The target is a DUF2695 domain-containing protein from Ktedonobacter.

Target sequence: MLDQRQFDALSTWLQEPQQCHARPSKKGWRYRCNHTFEHTAIWLRRQGLNVESHLEQLRALGITCDCGILSTLIDWPTP

Starting nanobody, numbered sequentially along the chain: QVQLQESGGGLVQAGGSLRLSCAASGNPSSLYLMGWYRQAPGKEREFVAAISKYGETDYADSVKGRFTISRDNAKNTVYLQMNSLKPEDTAVYYCASGNPRYWGQGTQVTVSS

Nothing was measured in a laboratory: all structures and outcomes here are computed predictions.

## Step 1: CDR1 and CDR2

The first step combined L33D in CDR1 with T57Y and D58A in CDR2. In the starting nanobody, Leu33 lay against target Ala22, Arg23 and Trp29, Asp58 rested on target Pro24, and Thr57 had no consistent partner.

The variant ranked higher than the start and became the reference, the design on which further mutations were built and judged. In a shifted pose, Asp33 retained the contact with target Trp29, Tyr57 grazed target Pro24, and Ala58 met both Pro24 and Ser25. Binder Ser52 and Glu56 gained contacts, while binder Tyr32 lost those with target Gln15 and Glu16. A methyl group may suit the proline ring better than a carboxylate does, though no mutation was tested alone here.

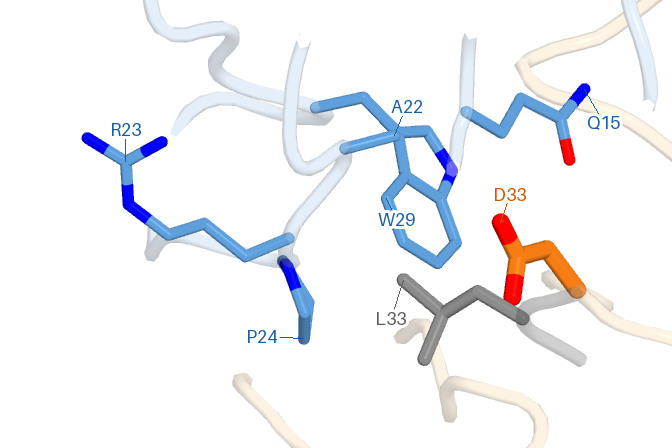
L33D near target Ala22, Arg23 and Trp29, with the old side chain gray, the new one orange and target residues blue. The close-ups each come from a single predicted structure, whose polar contacts are dashed; the text follows the consensus of the predictions, so the two can differ.

## Step 2: Positions 57 and 58

Y57T and A58D restored the original CDR2, removing the tyrosine that grazed target Pro24 and the alanine beside target Pro24 and Ser25.

This design ranked far lower than the reference and could not be placed reliably on the target. Since it amounted to the start plus L33D, the earlier gain evidently depended on Tyr57, Ala58 or both.

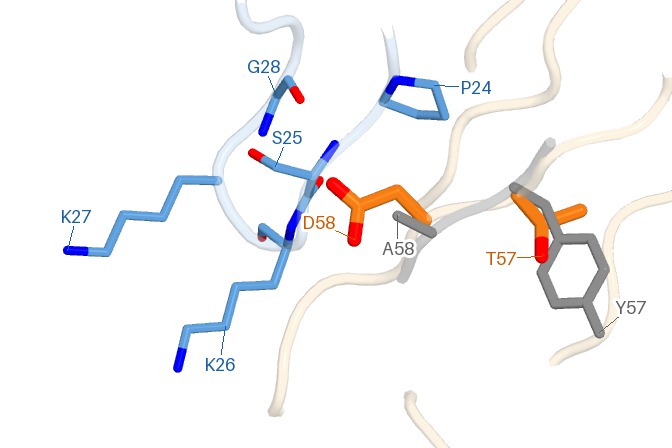
A58D and Y57T beside target Pro24, Ser25 and Lys26.

## Step 3: All three loops

D33F, E56D and N99D changed one residue in each CDR. Asp33 had touched target Trp29, and Glu56 target Pro24. In CDR3, Asn99 had nestled against target Gln15, Trp29 and Tyr31, hydrogen bonding to Gln15 and, through its backbone, to Tyr31.

The trio was predicted to destabilize the complex greatly, leaving no dependable pose. A new negative charge in the close surroundings of position 99 may have been costly, but the other mutations could also have contributed.

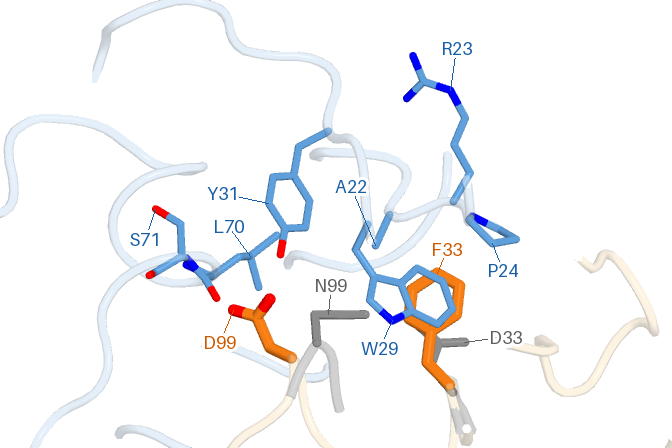
N99D and D33F with target Trp29, Tyr31 and Leu70.

## Step 4: Positions 57, 58 and 101

Y57H and A58Y altered the pair near target Pro24. With them came R101P in CDR3, where Arg101 had formed a salt bridge with target Asp8 and a hydrogen bond with target Ser11.

The result ranked far lower, and its binding geometry was uncertain. Proline cannot supply either polar interaction and also restricts the backbone, while tyrosine may have been too bulky at position 58.

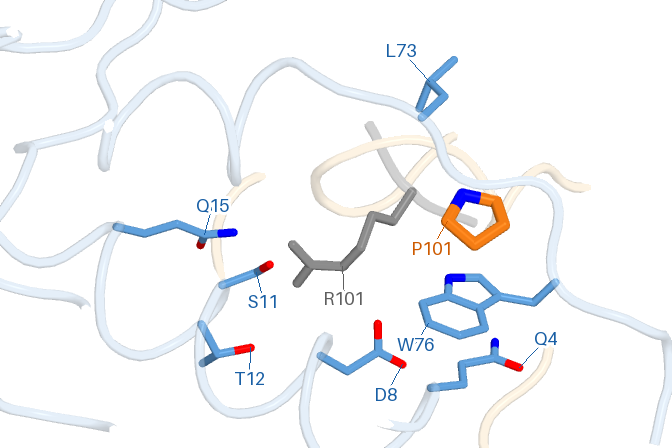
R101P near target Asp8 and Ser11.

## Step 5: Positions 54, 56 and 101

Next came Y54F, E56M and R101T. Tyr54 in CDR2 had hydrogen bonded to target Glu16 and leaned on target Pro17. Glu56 had contacted target Pro24, and Arg101 had engaged target Asp8 and Ser11.

Strong destabilization was predicted, with no trustworthy arrangement of the two proteins. Phenylalanine lacks the tyrosine hydroxyl, and threonine lacks arginine's reach and charge, so links to two acidic target residues were probably lost together.

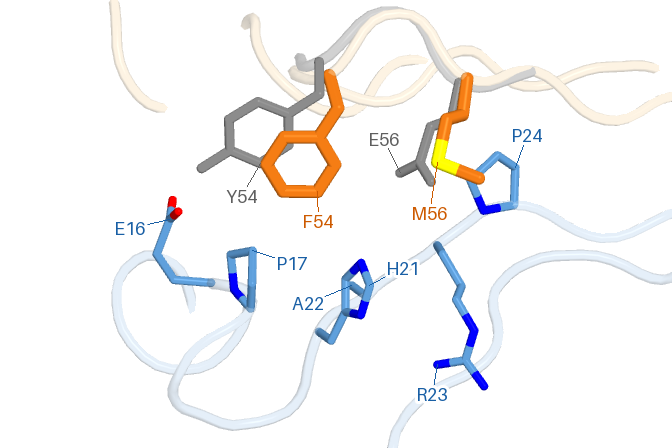
Y54F and E56M with target Glu16, Pro17 and Pro24.

## Step 6: Positions 32 and 58

Y32M replaced a CDR1 ring that lay on target Thr12, and A58I enlarged the side chain facing target Pro24 and Ser25.

The pair ranked far below the reference and gave no reliable contacts to inspect. Branched isoleucine may have crowded the target strand, or flexible methionine may have been a poor substitute for a flat ring.

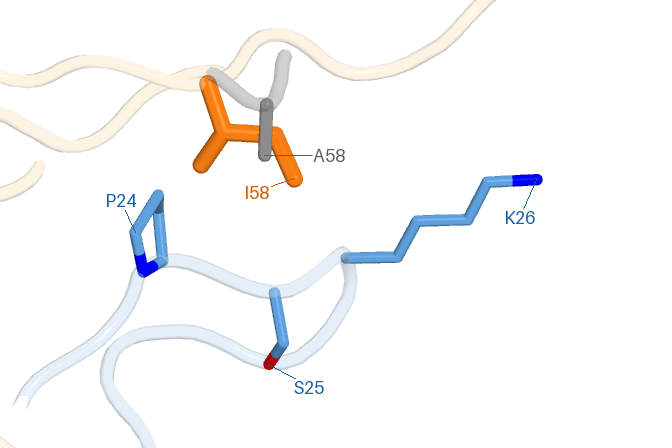
A58I beside target Pro24, Ser25 and Lys26.

## Step 7: Aromatic side chains

A58W, Y59W and R101Y placed large rings in CDR2 and CDR3. Ala58 had sat against target Pro24 and Ser25, Tyr59 had only brushed target Lys26, and Arg101 had bonded to target Asp8 and Ser11.

These mutations were predicted to destabilize the complex severely, and no convincing pose emerged. Overfilling position 58 and losing the positive charge at 101 were both plausible causes.

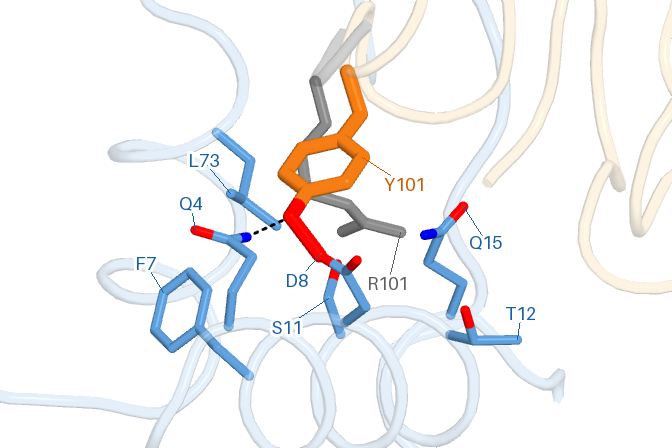
R101Y near target Phe7, Asp8 and Ser11.

## Step 8: Positions 53 and 56

K53R and E56T both fell in CDR2. Lys53 had made a salt bridge with target Glu16, while Glu56 had rested against target Pro24.

Although arginine preserved the positive charge, the variant ranked far lower, with its placement unresolved. The broader arginine tip may have fitted poorly, or threonine may have been too short to reach the proline.

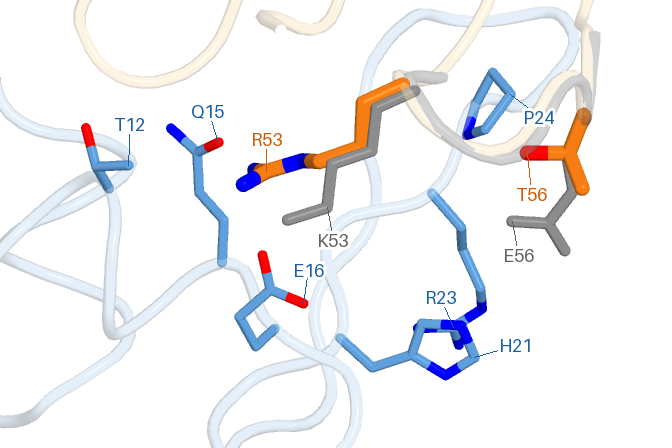
E56T and K53R with target Glu16, Arg23 and Pro24.

## Step 9: Positions 51, 59 and 102

This step joined I51P and Y59L in CDR2 to Y102F in CDR3. Ile51 and Tyr59 had made only glancing contact with target Trp29 and Lys26, respectively. Tyr102 had lain against target Asp8 and hydrogen bonded to it.

A large drop in rank followed. Pro51 and Leu59 kept the glancing contacts, but Phe102 had no steady partner. The pose shifted, breaking the bridge from binder Lys53 to target Glu16 and the hydrogen bond from binder Asn99 to target Gln15. The missing hydroxyl probably mattered, and proline may have distorted CDR2.

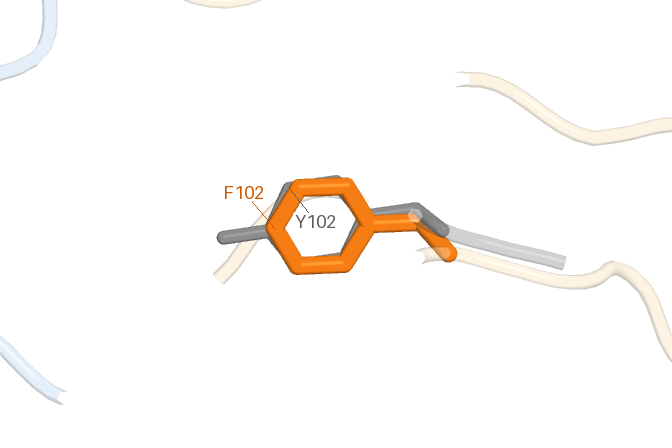
Close-up of Y102F in the binder.

## Step 10: Positions 33 and 99

D33F and N99D returned, this time without E56D. Asp33 had contacted target Trp29, and Asn99 target Gln15, Trp29 and Tyr31.

Again the design ranked far lower, so E56D was not required for such a loss. In an altered pose, Phe33 still met target Trp29, but Asp99 merely skimmed target Tyr31 and Ser71. CDR1 gained some contacts, whereas binder Arg101 lost its bond to target Ser11 and binder Tyr102 left target Asp8. Either the added bulk or the relocated charge may have pulled CDR3 out of position.

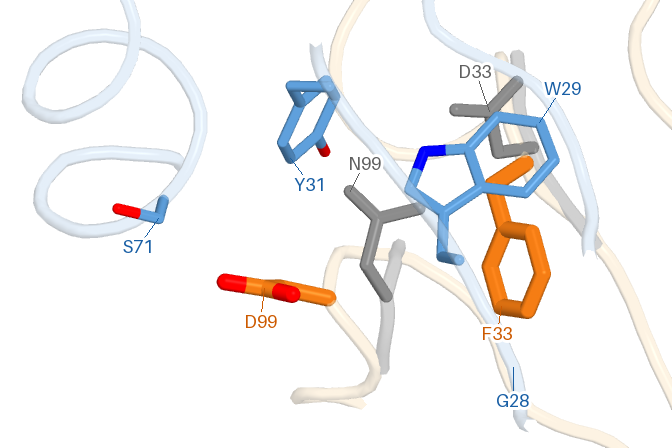
N99D and D33F near target Trp29, Tyr31 and Ser71.

## Step 11: Smaller side chains

I51G, Y54S and Y102L each reduced a side chain. Ile51 had scarcely reached target Trp29, whereas Tyr54 and Tyr102 had hydrogen bonded to target Glu16 and Asp8, respectively.

The prediction was a much less stable complex, without a well-defined pose. Serine probably could not place its hydroxyl as far out as tyrosine did, leucine has none, and glycine may have loosened the base of CDR2.

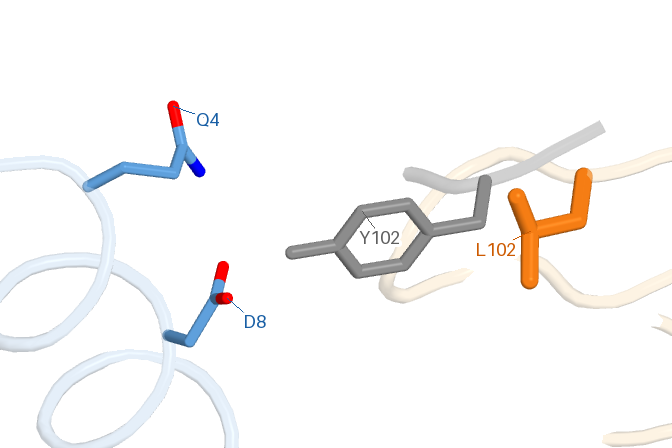
Y102L beside target Gln4 and Asp8.

## Step 12: Positions 29, 58 and 101

S29A, A58I and R101L made each loop more hydrophobic. Binder Ser29 had no regular target contact, Ala58 had adjoined target Pro24 and Ser25, and Arg101 had paired with target Asp8 and Ser11.

The combination ranked far lower and yielded no credible binding mode. Leucine offers an aspartate neither charge nor hydrogen bonds, which could explain the loss, although A58I had also been present in the setback of step 6.

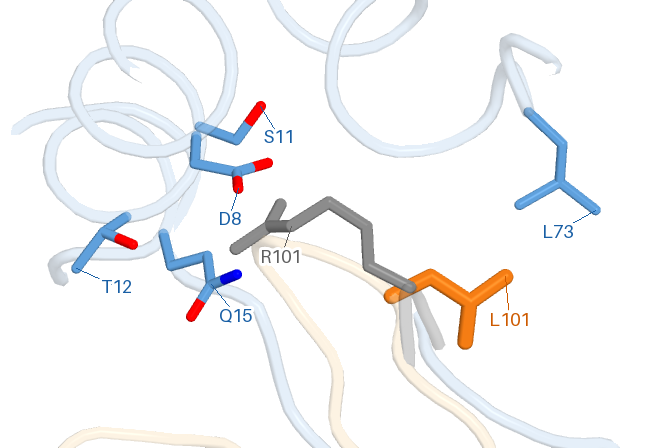
R101L with target Asp8, Ser11 and Leu73.

## Step 13: Positions 52 and 59

S52F and Y59E changed two CDR2 residues. Ser52 had been tucked against target Trp29, and Tyr59 had lightly touched target Lys26.

Together they were predicted to destabilize the complex greatly. With the pose uncertain, there was no evidence that Glu59 paired with the lysine. Phenylalanine may simply have needed more room than the tryptophan left.

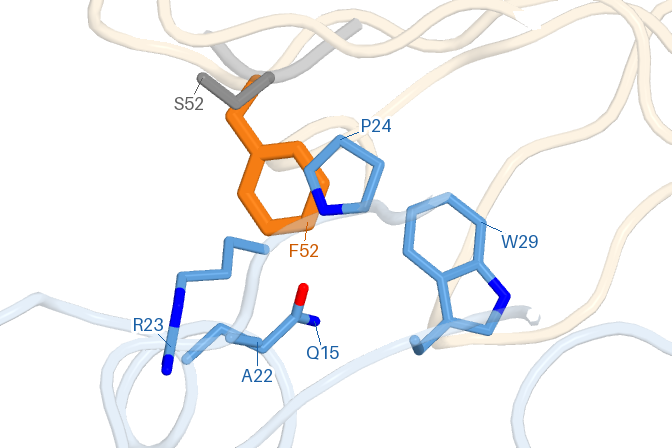
S52F near target Ala22, Pro24 and Trp29.

## Step 14: Positions 59 and 99

Y59F removed a hydroxyl from the residue that brushed target Lys26. N99G removed the side chain that had hydrogen bonded to target Gln15, at a position also touching target Trp29 and Tyr31.

This variant ranked higher and became the new reference. Phe59 still brushed target Lys26, and Gly99 only just reached target Leu70, but binder Tyr32 now settled against target Gln15, Glu16 and Ala22. Glycine may have provided space or backbone freedom that let CDR1 fit more closely, although its effect could not be separated from that of Y59F.

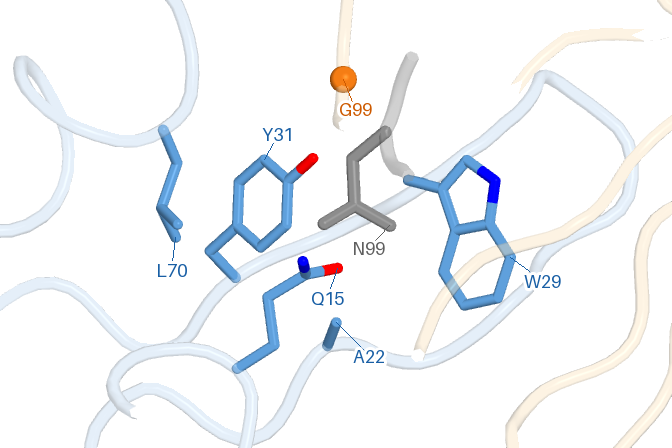
N99G with target Gln15, Trp29, Tyr31 and Leu70.

## Step 15: Positions 30, 52 and 56

S30T, S52G and E56M were made on the new reference. Ser30 in CDR1 had contacted target Thr12 and formed a backbone hydrogen bond with it. Ser52 had met target Trp29, and Glu56 target Pro24.

The design fell far below the reference, and its position on the target was unclear. No contacts were available to explain why, though glycine may have left a gap beside the tryptophan.

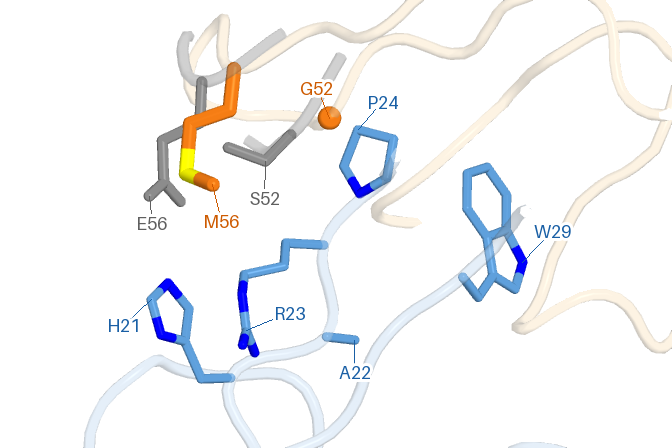
E56M and S52G near target Pro24 and Trp29.

## Step 16: Positions 51, 52 and 101

I51F and S52A were combined with R101H. Ile51 had grazed target Trp29, with Ser52 lying against it. Arg101 had bonded to target Asp8 and Ser11 and also touched target Leu73.

The variant ranked far lower. Phe51 remained marginal, and Ala52 contacted target Pro24 as well as Trp29. His101 lay on target Phe7 and hydrogen bonded to the backbone of target Ile69, but the salt bridge was gone. Binder Ser30 lost its bond to target Thr12, and binder Tyr32 its packing with target Gln15 and Glu16. The new contacts apparently did not make up for these losses.

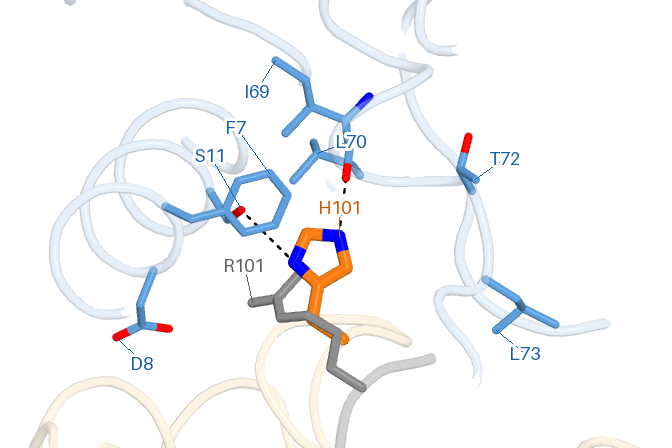
R101H with target Phe7, Asp8, Ser11 and Ile69.

## The resulting design

The best design was the reference from step 14, carrying L33D, T57Y, D58A, Y59F and N99G. It ranked far higher than the start, and its interface was predicted with moderate confidence.

Final sequence: QVQLQESGGGLVQAGGSLRLSCAASGNPSSLYDMGWYRQAPGKEREFVAAISKYGEYAFADSVKGRFTISRDNAKNTVYLQMNSLKPEDTAVYYCASGGPRYWGQGTQVTVSS

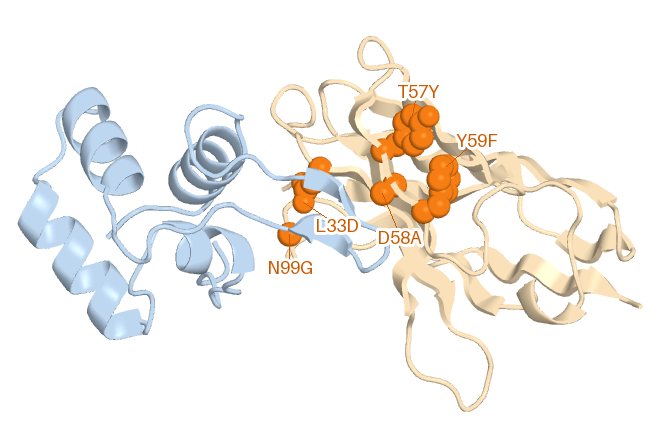
The whole final complex, with the target pale blue, the binder pale orange and side chains that differ from the start as orange spheres.

## What the predictions favor

Because mutations always came in groups, the preferences at individual positions are inferences. The predictions favored a positive charge and a tyrosine at each of two acidic target residues: binder Arg101 and Tyr102 at Asp8, and binder Lys53 and Tyr54 at Glu16. Binder Ser30 and the ring of Tyr32 covered target Thr12, Gln15 and Ala22, while framework Phe47 and Asp61 met target Lys26.

Around target Pro24 and Trp29, the favored binder residues were mostly small: Asp33, Ala50, Ser52 and Ala58, alongside the longer Glu56. Glycine suited binder position 99, at least together with Phe59. The changes to avoid, on these predictions, are added bulk at 52 or 58, Phe33 combined with Asp99, replacement of Glu56, and loss of the charged groups and hydroxyls that face target Asp8 and Glu16.